Fitting a minibinder to a bacterial DUF4926 protein

The surface this binder covers is a stretch of beta strands flanked by loops on a bacterial DUF4926 domain-containing protein. The strands offer leucines mixed with charged side chains, while the loops add a tryptophan, valines and alanines. The binder, a 69-residue helical miniprotein, meets this surface mainly with its fourth helix.

Target sequence: MDKTLNPYVVVRVLRLVGQADDYDGWGVNQRAPAVGDMGTLLDVLAAPGVADRYVVESSDGNGTTVWLGDFLADELEVVQTA

Starting binder: SLEELLRRVLGPEAAARALAGFDEGPTEEEIDELYRRVDRYADAGGSPREAAIVFNVIPFLERVAEAAR

Co-folded model of the target and the binder:
């Protein structure tokens, strides 16, 4: 049976509008996000009159968080839908 | 859920204030209190990952407050 194996939305970083230091993650990040990185969408922050922000976590092969940050919609592309 | 995370990190009263901030934007004093509560959570041995998520939420609430001004 061929179907999507990942039930969570997976995104890829297409561009970075902010500076690298803006993605420090308050001590959880091993490094800043980079173009081409993949991550899992954790939540969407939305409010009237404010651009939506997408909270994304990227993990290594062991499941350890590499970075956690928030992004604008045009900084990401959807790779896999939930 | 984000609501449950905010309650755990900020405490129930501050979490309710933060959630209301998505509609009406918090004051500068309220934003300062939210940062203090995340710092306390982290200092008390709380999850660094959960604190980091909330640290991404607070600047968003600042943007809501700025848009409301």
């Amino acid at each position: 049976m061929d179907k999507t194996l990942n039930p969570y939305v997976v995104v890829r970083v297409l561009r970075l509008v902010g500076q690298a230091d803006d993605y420090d993650g308050w001590g959880v990040n091993q490094r800043a996000p980079a173009v081409g990185d993949m991550g899992t969408l954790l939540d969407v922050l939305a409010a009237p009159g404010v651009a939506d922000r997408y909270v994304v976590e990227s993990s290594d092969g062991n499941g350890t968080t590499v970075w956690l940050g928030d992004f604008l919609a045009d900084e990401l592309e959807v790779v896999q839908t939930a | 859920s984000l609501e449950e995370l905010l309650r755990r990190v900020l405490g129930p009263e501050a979490a309710a204030r933060a959630l209301a901030g998505f509609d009406e934007g918090p004051t500068e004093e309220e934003i300062d209190e939210l940062y203090r509560r995340v710092d306390r959570y982290a200092d008390a041995g709380g999850s660094p990952r959960e604190a980091a998520i909330v640290f991404n939420v607070i600047p968003f609430l600042e943007r809501v407050a700025e848009a409301a001004r």

Every structure and binding outcome here is a computational estimate, and none has been measured. Each step applies script-chosen mutations to the running best, which changes only when predicted affinity rises. Residues belong to the binder unless identified as the target's.

Step 1. On helix 4, N56 rests against target G69 and D70, hydrogen bonding to the latter's backbone. What does N56H do?

Prediction: Modelled affinity rises, and N56H enters the running best. Histidine contacts target W26, L68 and G69, with hydrogen bonds to the target's D70 and L68 backbone. Its ring probably suits this mixed patch by offering both a flat packing face and polar nitrogens.

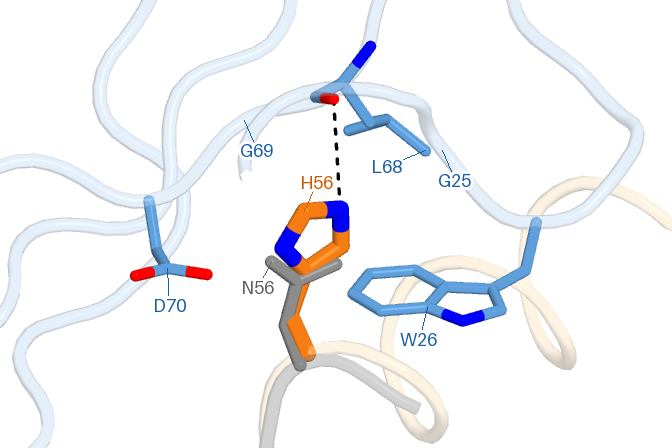
N56H, with the old side chain gray, the new one orange, and target residues including W26, L68 and D70 blue. Only one of the repeated predictions is pictured each time, with dashes for its possible hydrogen bonds; the text follows the consensus of the predictions, so the two can differ.

Step 2. Along helix 4, R49 forms a salt bridge with target E57, A52 touches target V28, and A67 grazes target G49 and V50. How do R49Q, A52L and A67K fare together?

Prediction: Computed affinity falls sharply, and the binder cannot be placed reliably. Losing the charge pair or crowding position 52 could each be responsible.

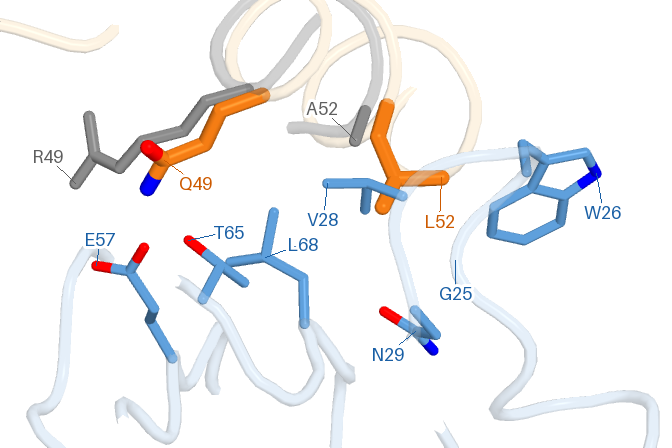
R49Q and A52L overlaid on the earlier pose, near target V28 and E57.

Step 3. What if A52F alone replaces the small alanine facing target V28?

Prediction: The mutation is predicted to destabilize the complex severely, leaving no dependable binding geometry. In these surroundings, a phenyl ring may be hard to accommodate where a methyl group sat.

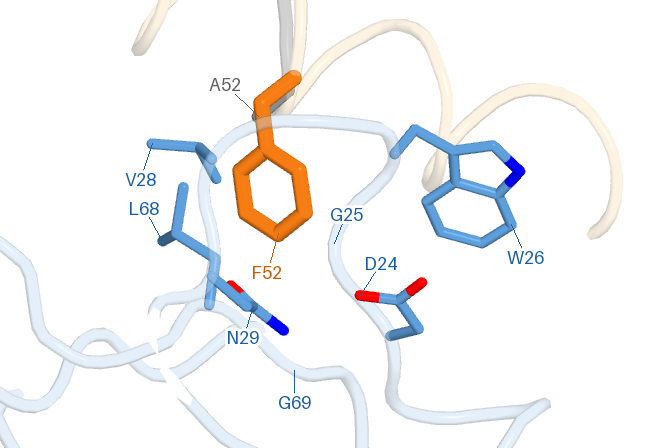
A52F overlaid on the earlier pose, near target W26, V28 and L68.

Step 4. D39, on helix 3, makes no lasting contact with the target. Does D39E matter?

Prediction: Expected affinity is essentially unchanged, so D39 stays. The longer glutamate reaches target W26, a reminder that an added contact need not bring a gain.

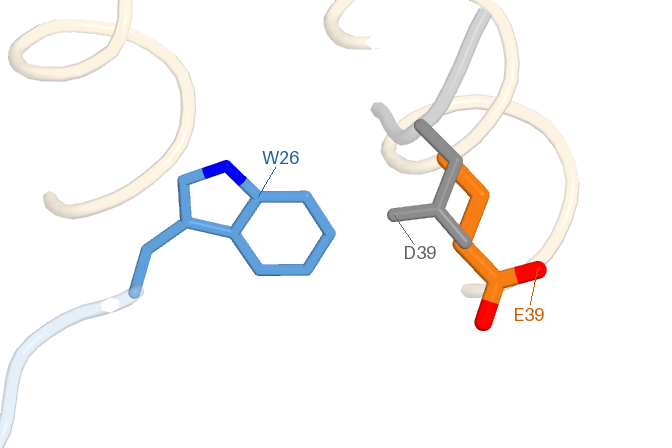
D39E beside target W26.

Step 5. On helix 4, F55 leans on target W26, R63 sits near the like-charged target R53, and A67 skims target G49 and V50. What comes of F55M, R63F and A67L?

Prediction: Modelled affinity drops steeply, and no convincing arrangement emerges. Any relief of charge repulsion is apparently outweighed, though the three mutations cannot be judged separately.

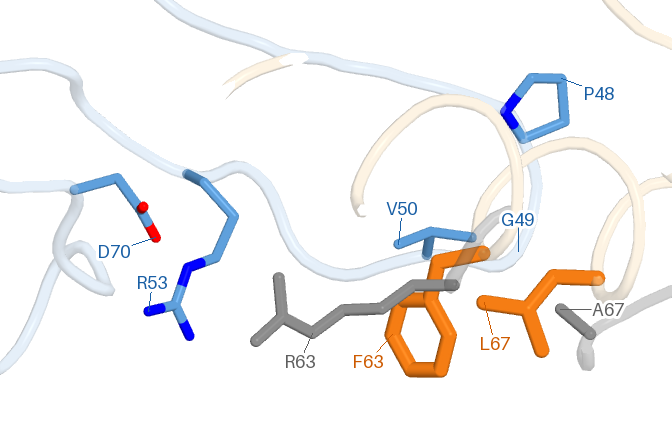
R63F and A67L overlaid on the earlier pose, near target V50, R53 and D70.

Step 6. A14 on helix 2 has no stable target contact, F55 touches target W26, and H56 hydrogen bonds to target L68 and D70. What about A14N, F55R and H56R?

Prediction: The trio is predicted to destabilize the complex greatly. N14 stays uninvolved, while R55 and now Y35 touch target W26. R56 meets target D22 and forms a salt bridge with target D70, but loses histidine's backbone hydrogen bond and packing. That fit may matter more than a charge pair.

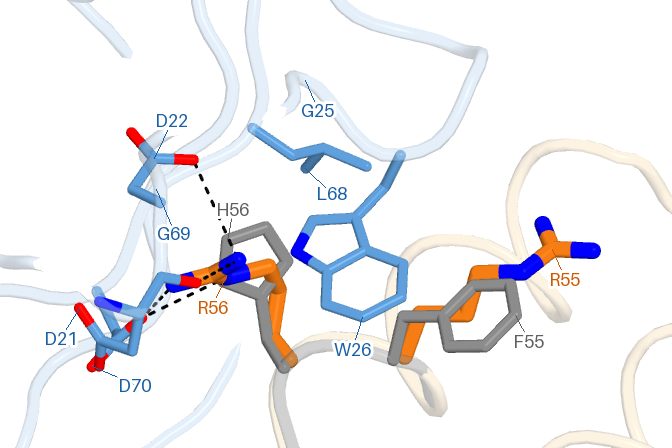
H56R and F55R among target D22, W26 and D70.

Step 7. Y41 on helix 3 lacks a steady target partner, while F55 lies against target W26. Where do Y41F and F55G lead?

Prediction: Computed affinity rises, and both mutations are carried forward. F41 still has no steady partner, and G55 only brushes target W26. The contacts do not explain the gain, and neither mutation can claim it alone.

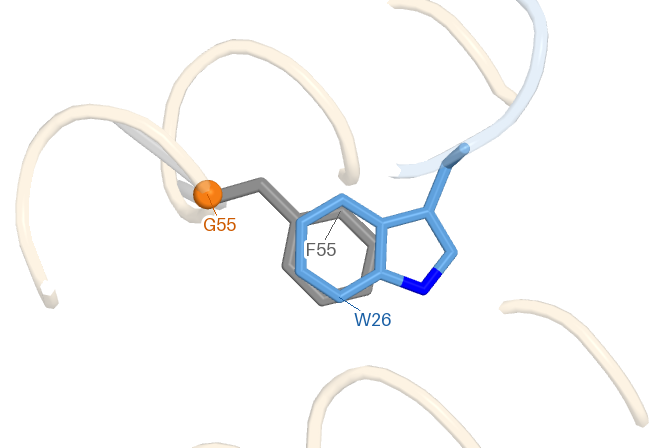
F55G beside target W26.

Step 8. E30 on helix 3 makes no regular target contact, and A52 still faces target V28. How does the pair E30Q and A52F do?

Prediction: There is a large fall in predicted affinity, with the binder's placement uncertain. Given step 3, the bulky ring is the likelier cause.

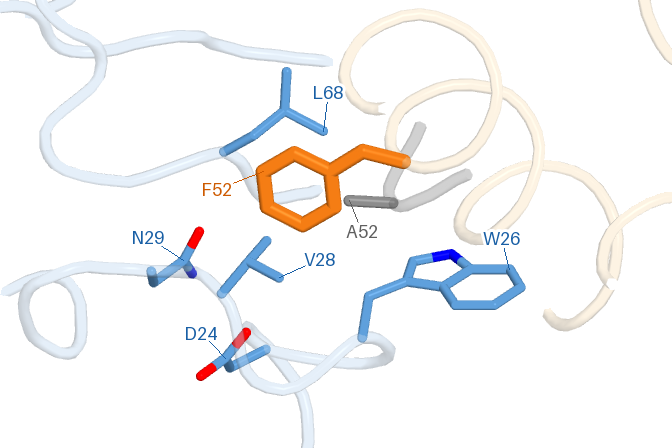
A52F near target D24, W26, V28 and N29.

Step 9. With glycine now at 55, what does A52F do by itself at the contact with target V28?

Prediction: Modelled affinity again falls a long way. F52 reaches target V28 and L68, but L2 on helix 1 loses target D43. Perhaps making room for the ring shifts the rest of the binder.

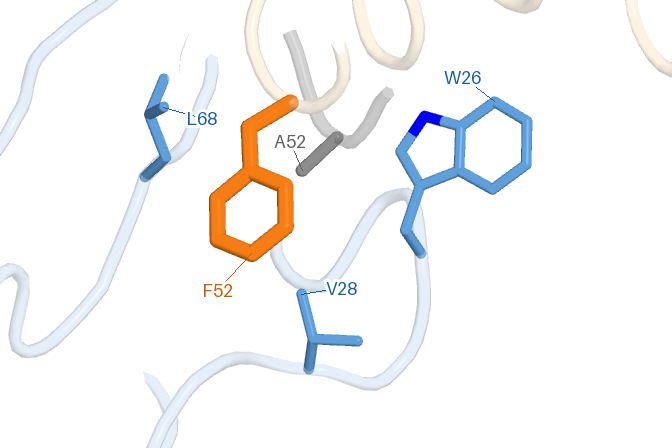
A52F with target W26, V28 and L68.

Step 10. R49 pairs with target E57, G55 brushes target W26, and V64, late in helix 4, touches target V50. What follows from R49E, G55L and V64K?

Prediction: These are predicted to destabilize the complex strongly, and the binder sits differently. E49 now pairs with target R12 and touches target M38, L55 meets target D60 and G61, and K64 has no steady partner. Repulsion between E49 and target E57 plausibly disfavors the original arrangement.

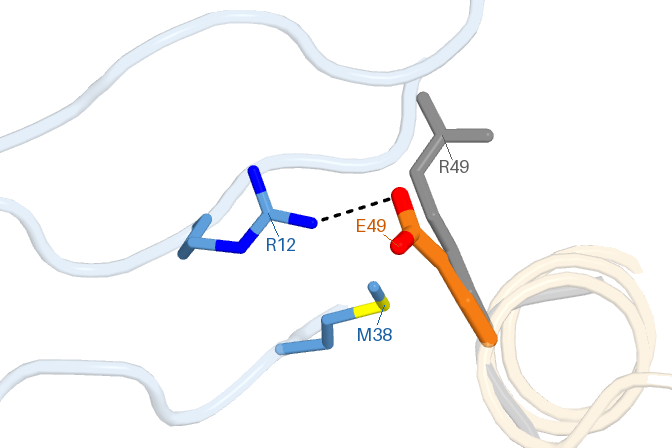
R49E near target R12 and M38, with the earlier binder overlaid on the variant's pose.

Step 11. On helix 4, A51 touches target W26, and F60 nestles among target L45, A46, A47, V50 and R53. What is the effect of A51S and F60L?

Prediction: Expected affinity plunges, with no trustworthy pose. Leucine may be too small to cover the ring's largely nonpolar patch, although the polar serine could contribute.

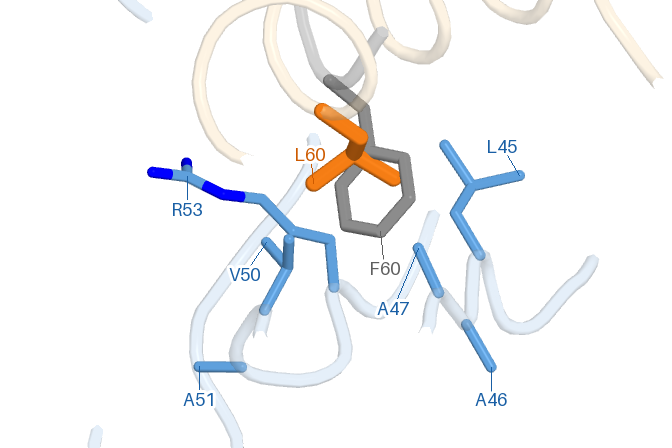
F60L among target L45, A47, V50 and R53.

Step 12. A52 contacts target V28, while G55 and its helix 4 neighbor P59 only graze target W26 and D21, respectively. What happens with A52F, G55Y and P59R?

Prediction: The combination is predicted to stabilize the complex and becomes the running best. F52 lies among target D24, W26, V28, N29 and L68, Y55 rests on target W26, and R59 forms a salt bridge with target D22. R63 gains packing against target R53, while H56 loses its hydrogen bond to the target L68 backbone. Since A52F alone was unfavorable, its companions probably help the target loop accommodate the ring, though their roles are not separated.

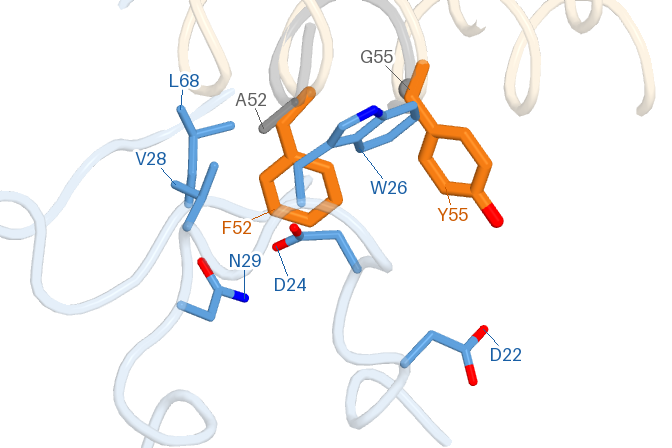
A52F and G55Y with target D24, W26, V28, N29 and L68.

Step 13. Y55 lies on target W26, and F60 covers the target patch around L45 and V50. How do Y55R and F60W fare?

Prediction: Computed affinity falls heavily, and the binding geometry is unresolved. Tryptophan may be too large for the patch, or arginine a poor substitute for tyrosine.

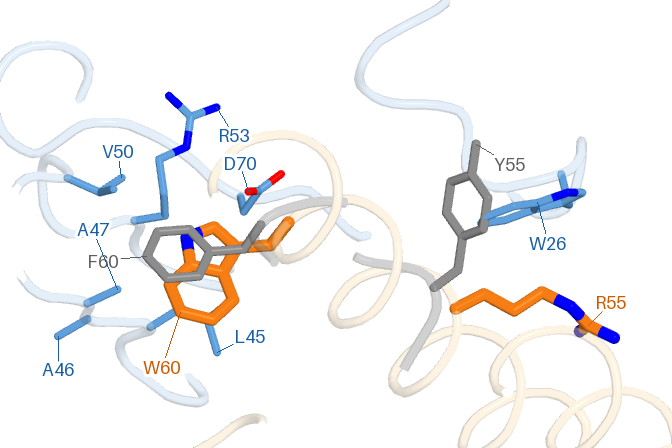
F60W and Y55R near target W26, L45, V50 and R53.

Step 14. L2 touches target D43, and F60 sits between target L45, V50 and their neighbors. What do L2E and F60Y bring?

Prediction: Marked destabilization of the complex is predicted, without a reliable pose. Glutamate could repel target D43, and tyrosine's hydroxyl could be buried without a partner.

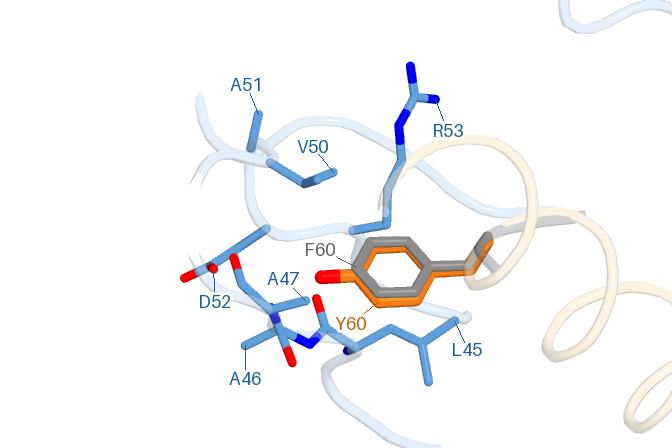
F60Y overlaid on the earlier pose, near target L45, V50 and R53.

Step 15. I58 is on helix 4 but makes no sustained target contact. What does trimming it with I58V do?

Prediction: Modelled affinity falls sharply, although valine makes no such contact either. Elsewhere, F52 gains target Y23 and R59 pairs with target D70, but F22 loses target L45 and V64 loses target A47. Isoleucine may support the internal packing that positions the helices.

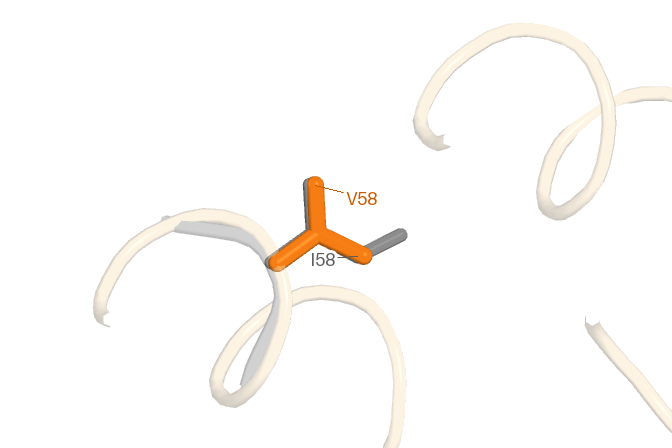
I58V, with no target residue close enough to draw.

Step 16. F52 lies against the target loop around V28, Y55 touches target W26, and H56 contacts target G69 and D70. What results from F52N, Y55G and H56Q?

Prediction: Expected affinity falls. N52 hydrogen bonds to target D24 and N29, both N52 and Q56 bond to the target backbone, and G55 merely skims target G25. Other contacts shift, with I53 losing target L42. Polar groups must shed water to pair up, so the new bonds may not repay the lost aromatic packing.

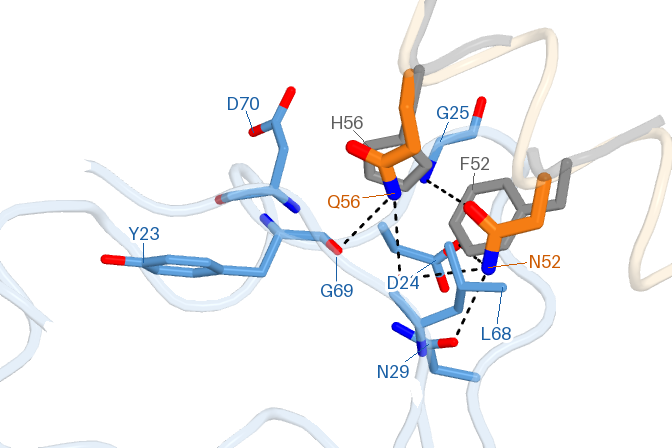
F52N and H56Q among target D24, N29, L68 and D70.

Step 17. F22 reaches from helix 2 to target L45, and Y55 meets target W26. What changes with F22L and Y55I?

Prediction: The pair is predicted to destabilize the complex. L22 only grazes target A46, A47 and P48, I55 has no steady contact, and V64 loses target A47. The smaller side chains seem to lack the rings' reach here.

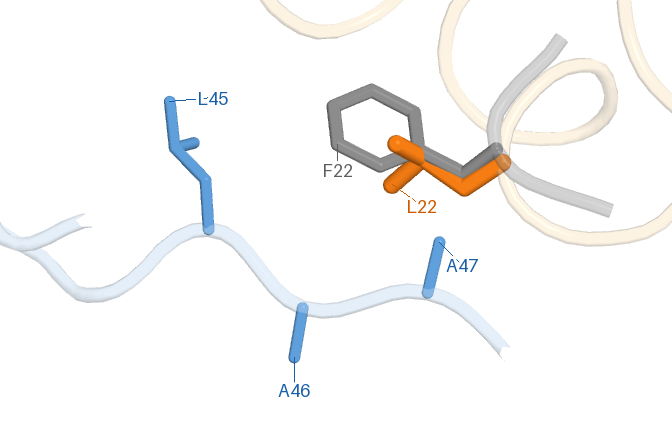
F22L near target L45, A46 and A47.

Step 18. F22 touches target L45, R63 lies against target R53 while pairing with target D70, and V64 contacts target A47 and V50. What about F22Y, R63L and V64L?

Prediction: Computed affinity drops greatly, and the binder finds no clear placement. Losing the salt bridge may hurt, as may enlarging the other two side chains.

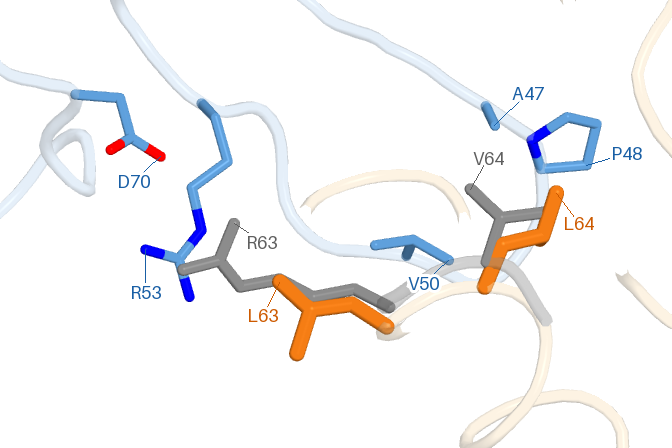
R63L and V64L overlaid on the earlier pose, near target V50, R53 and D70.

The best design overall comes from step 12. It differs from the start by Y41F, A52F, F55Y, N56H and P59R, with far higher predicted affinity and a confidently modelled interface.

Final binder: SLEELLRRVLGPEAAARALAGFDEGPTEEEIDELYRRVDRFADAGGSPREAFIVYHVIRFLERVAEAAR

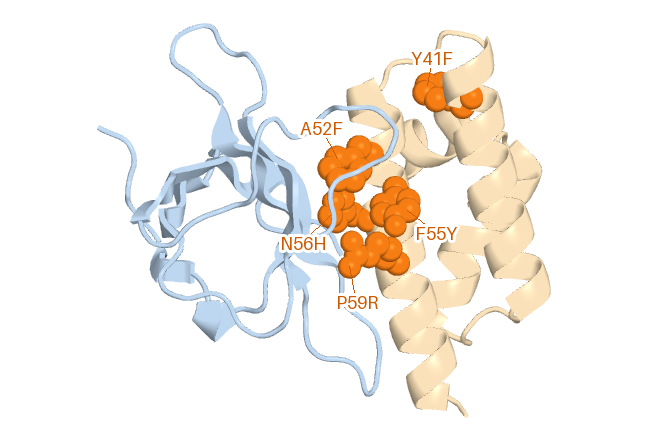
The final complex, with the target pale blue, the binder pale orange, and side chains that differ from the start as orange spheres.

For this target, the predictions favor a helix with a nonpolar face edged by positive charges. F60 covers the target patch around L45 and V50, supported by F22, V57 and V64, while I53 meets target L42 and L68. F52 and Y55 engage the target's W26 loop, but phenylalanine at 52 is favored only in the company of Y55 and R59. Histidine at 56 combines packing with a hydrogen bond to target D70, and arginines at 49, 59 and 63 pair with target E57, D22 and D70, respectively.

The predictions argue against replacing F60 or F22, removing R49 or R63, placing acids opposite the target's acids, and trading the aromatic cluster for small or polar residues, although these warnings all come from combined mutations. They also favor keeping isoleucine at 58, where a single methyl group matters even without a steady target contact.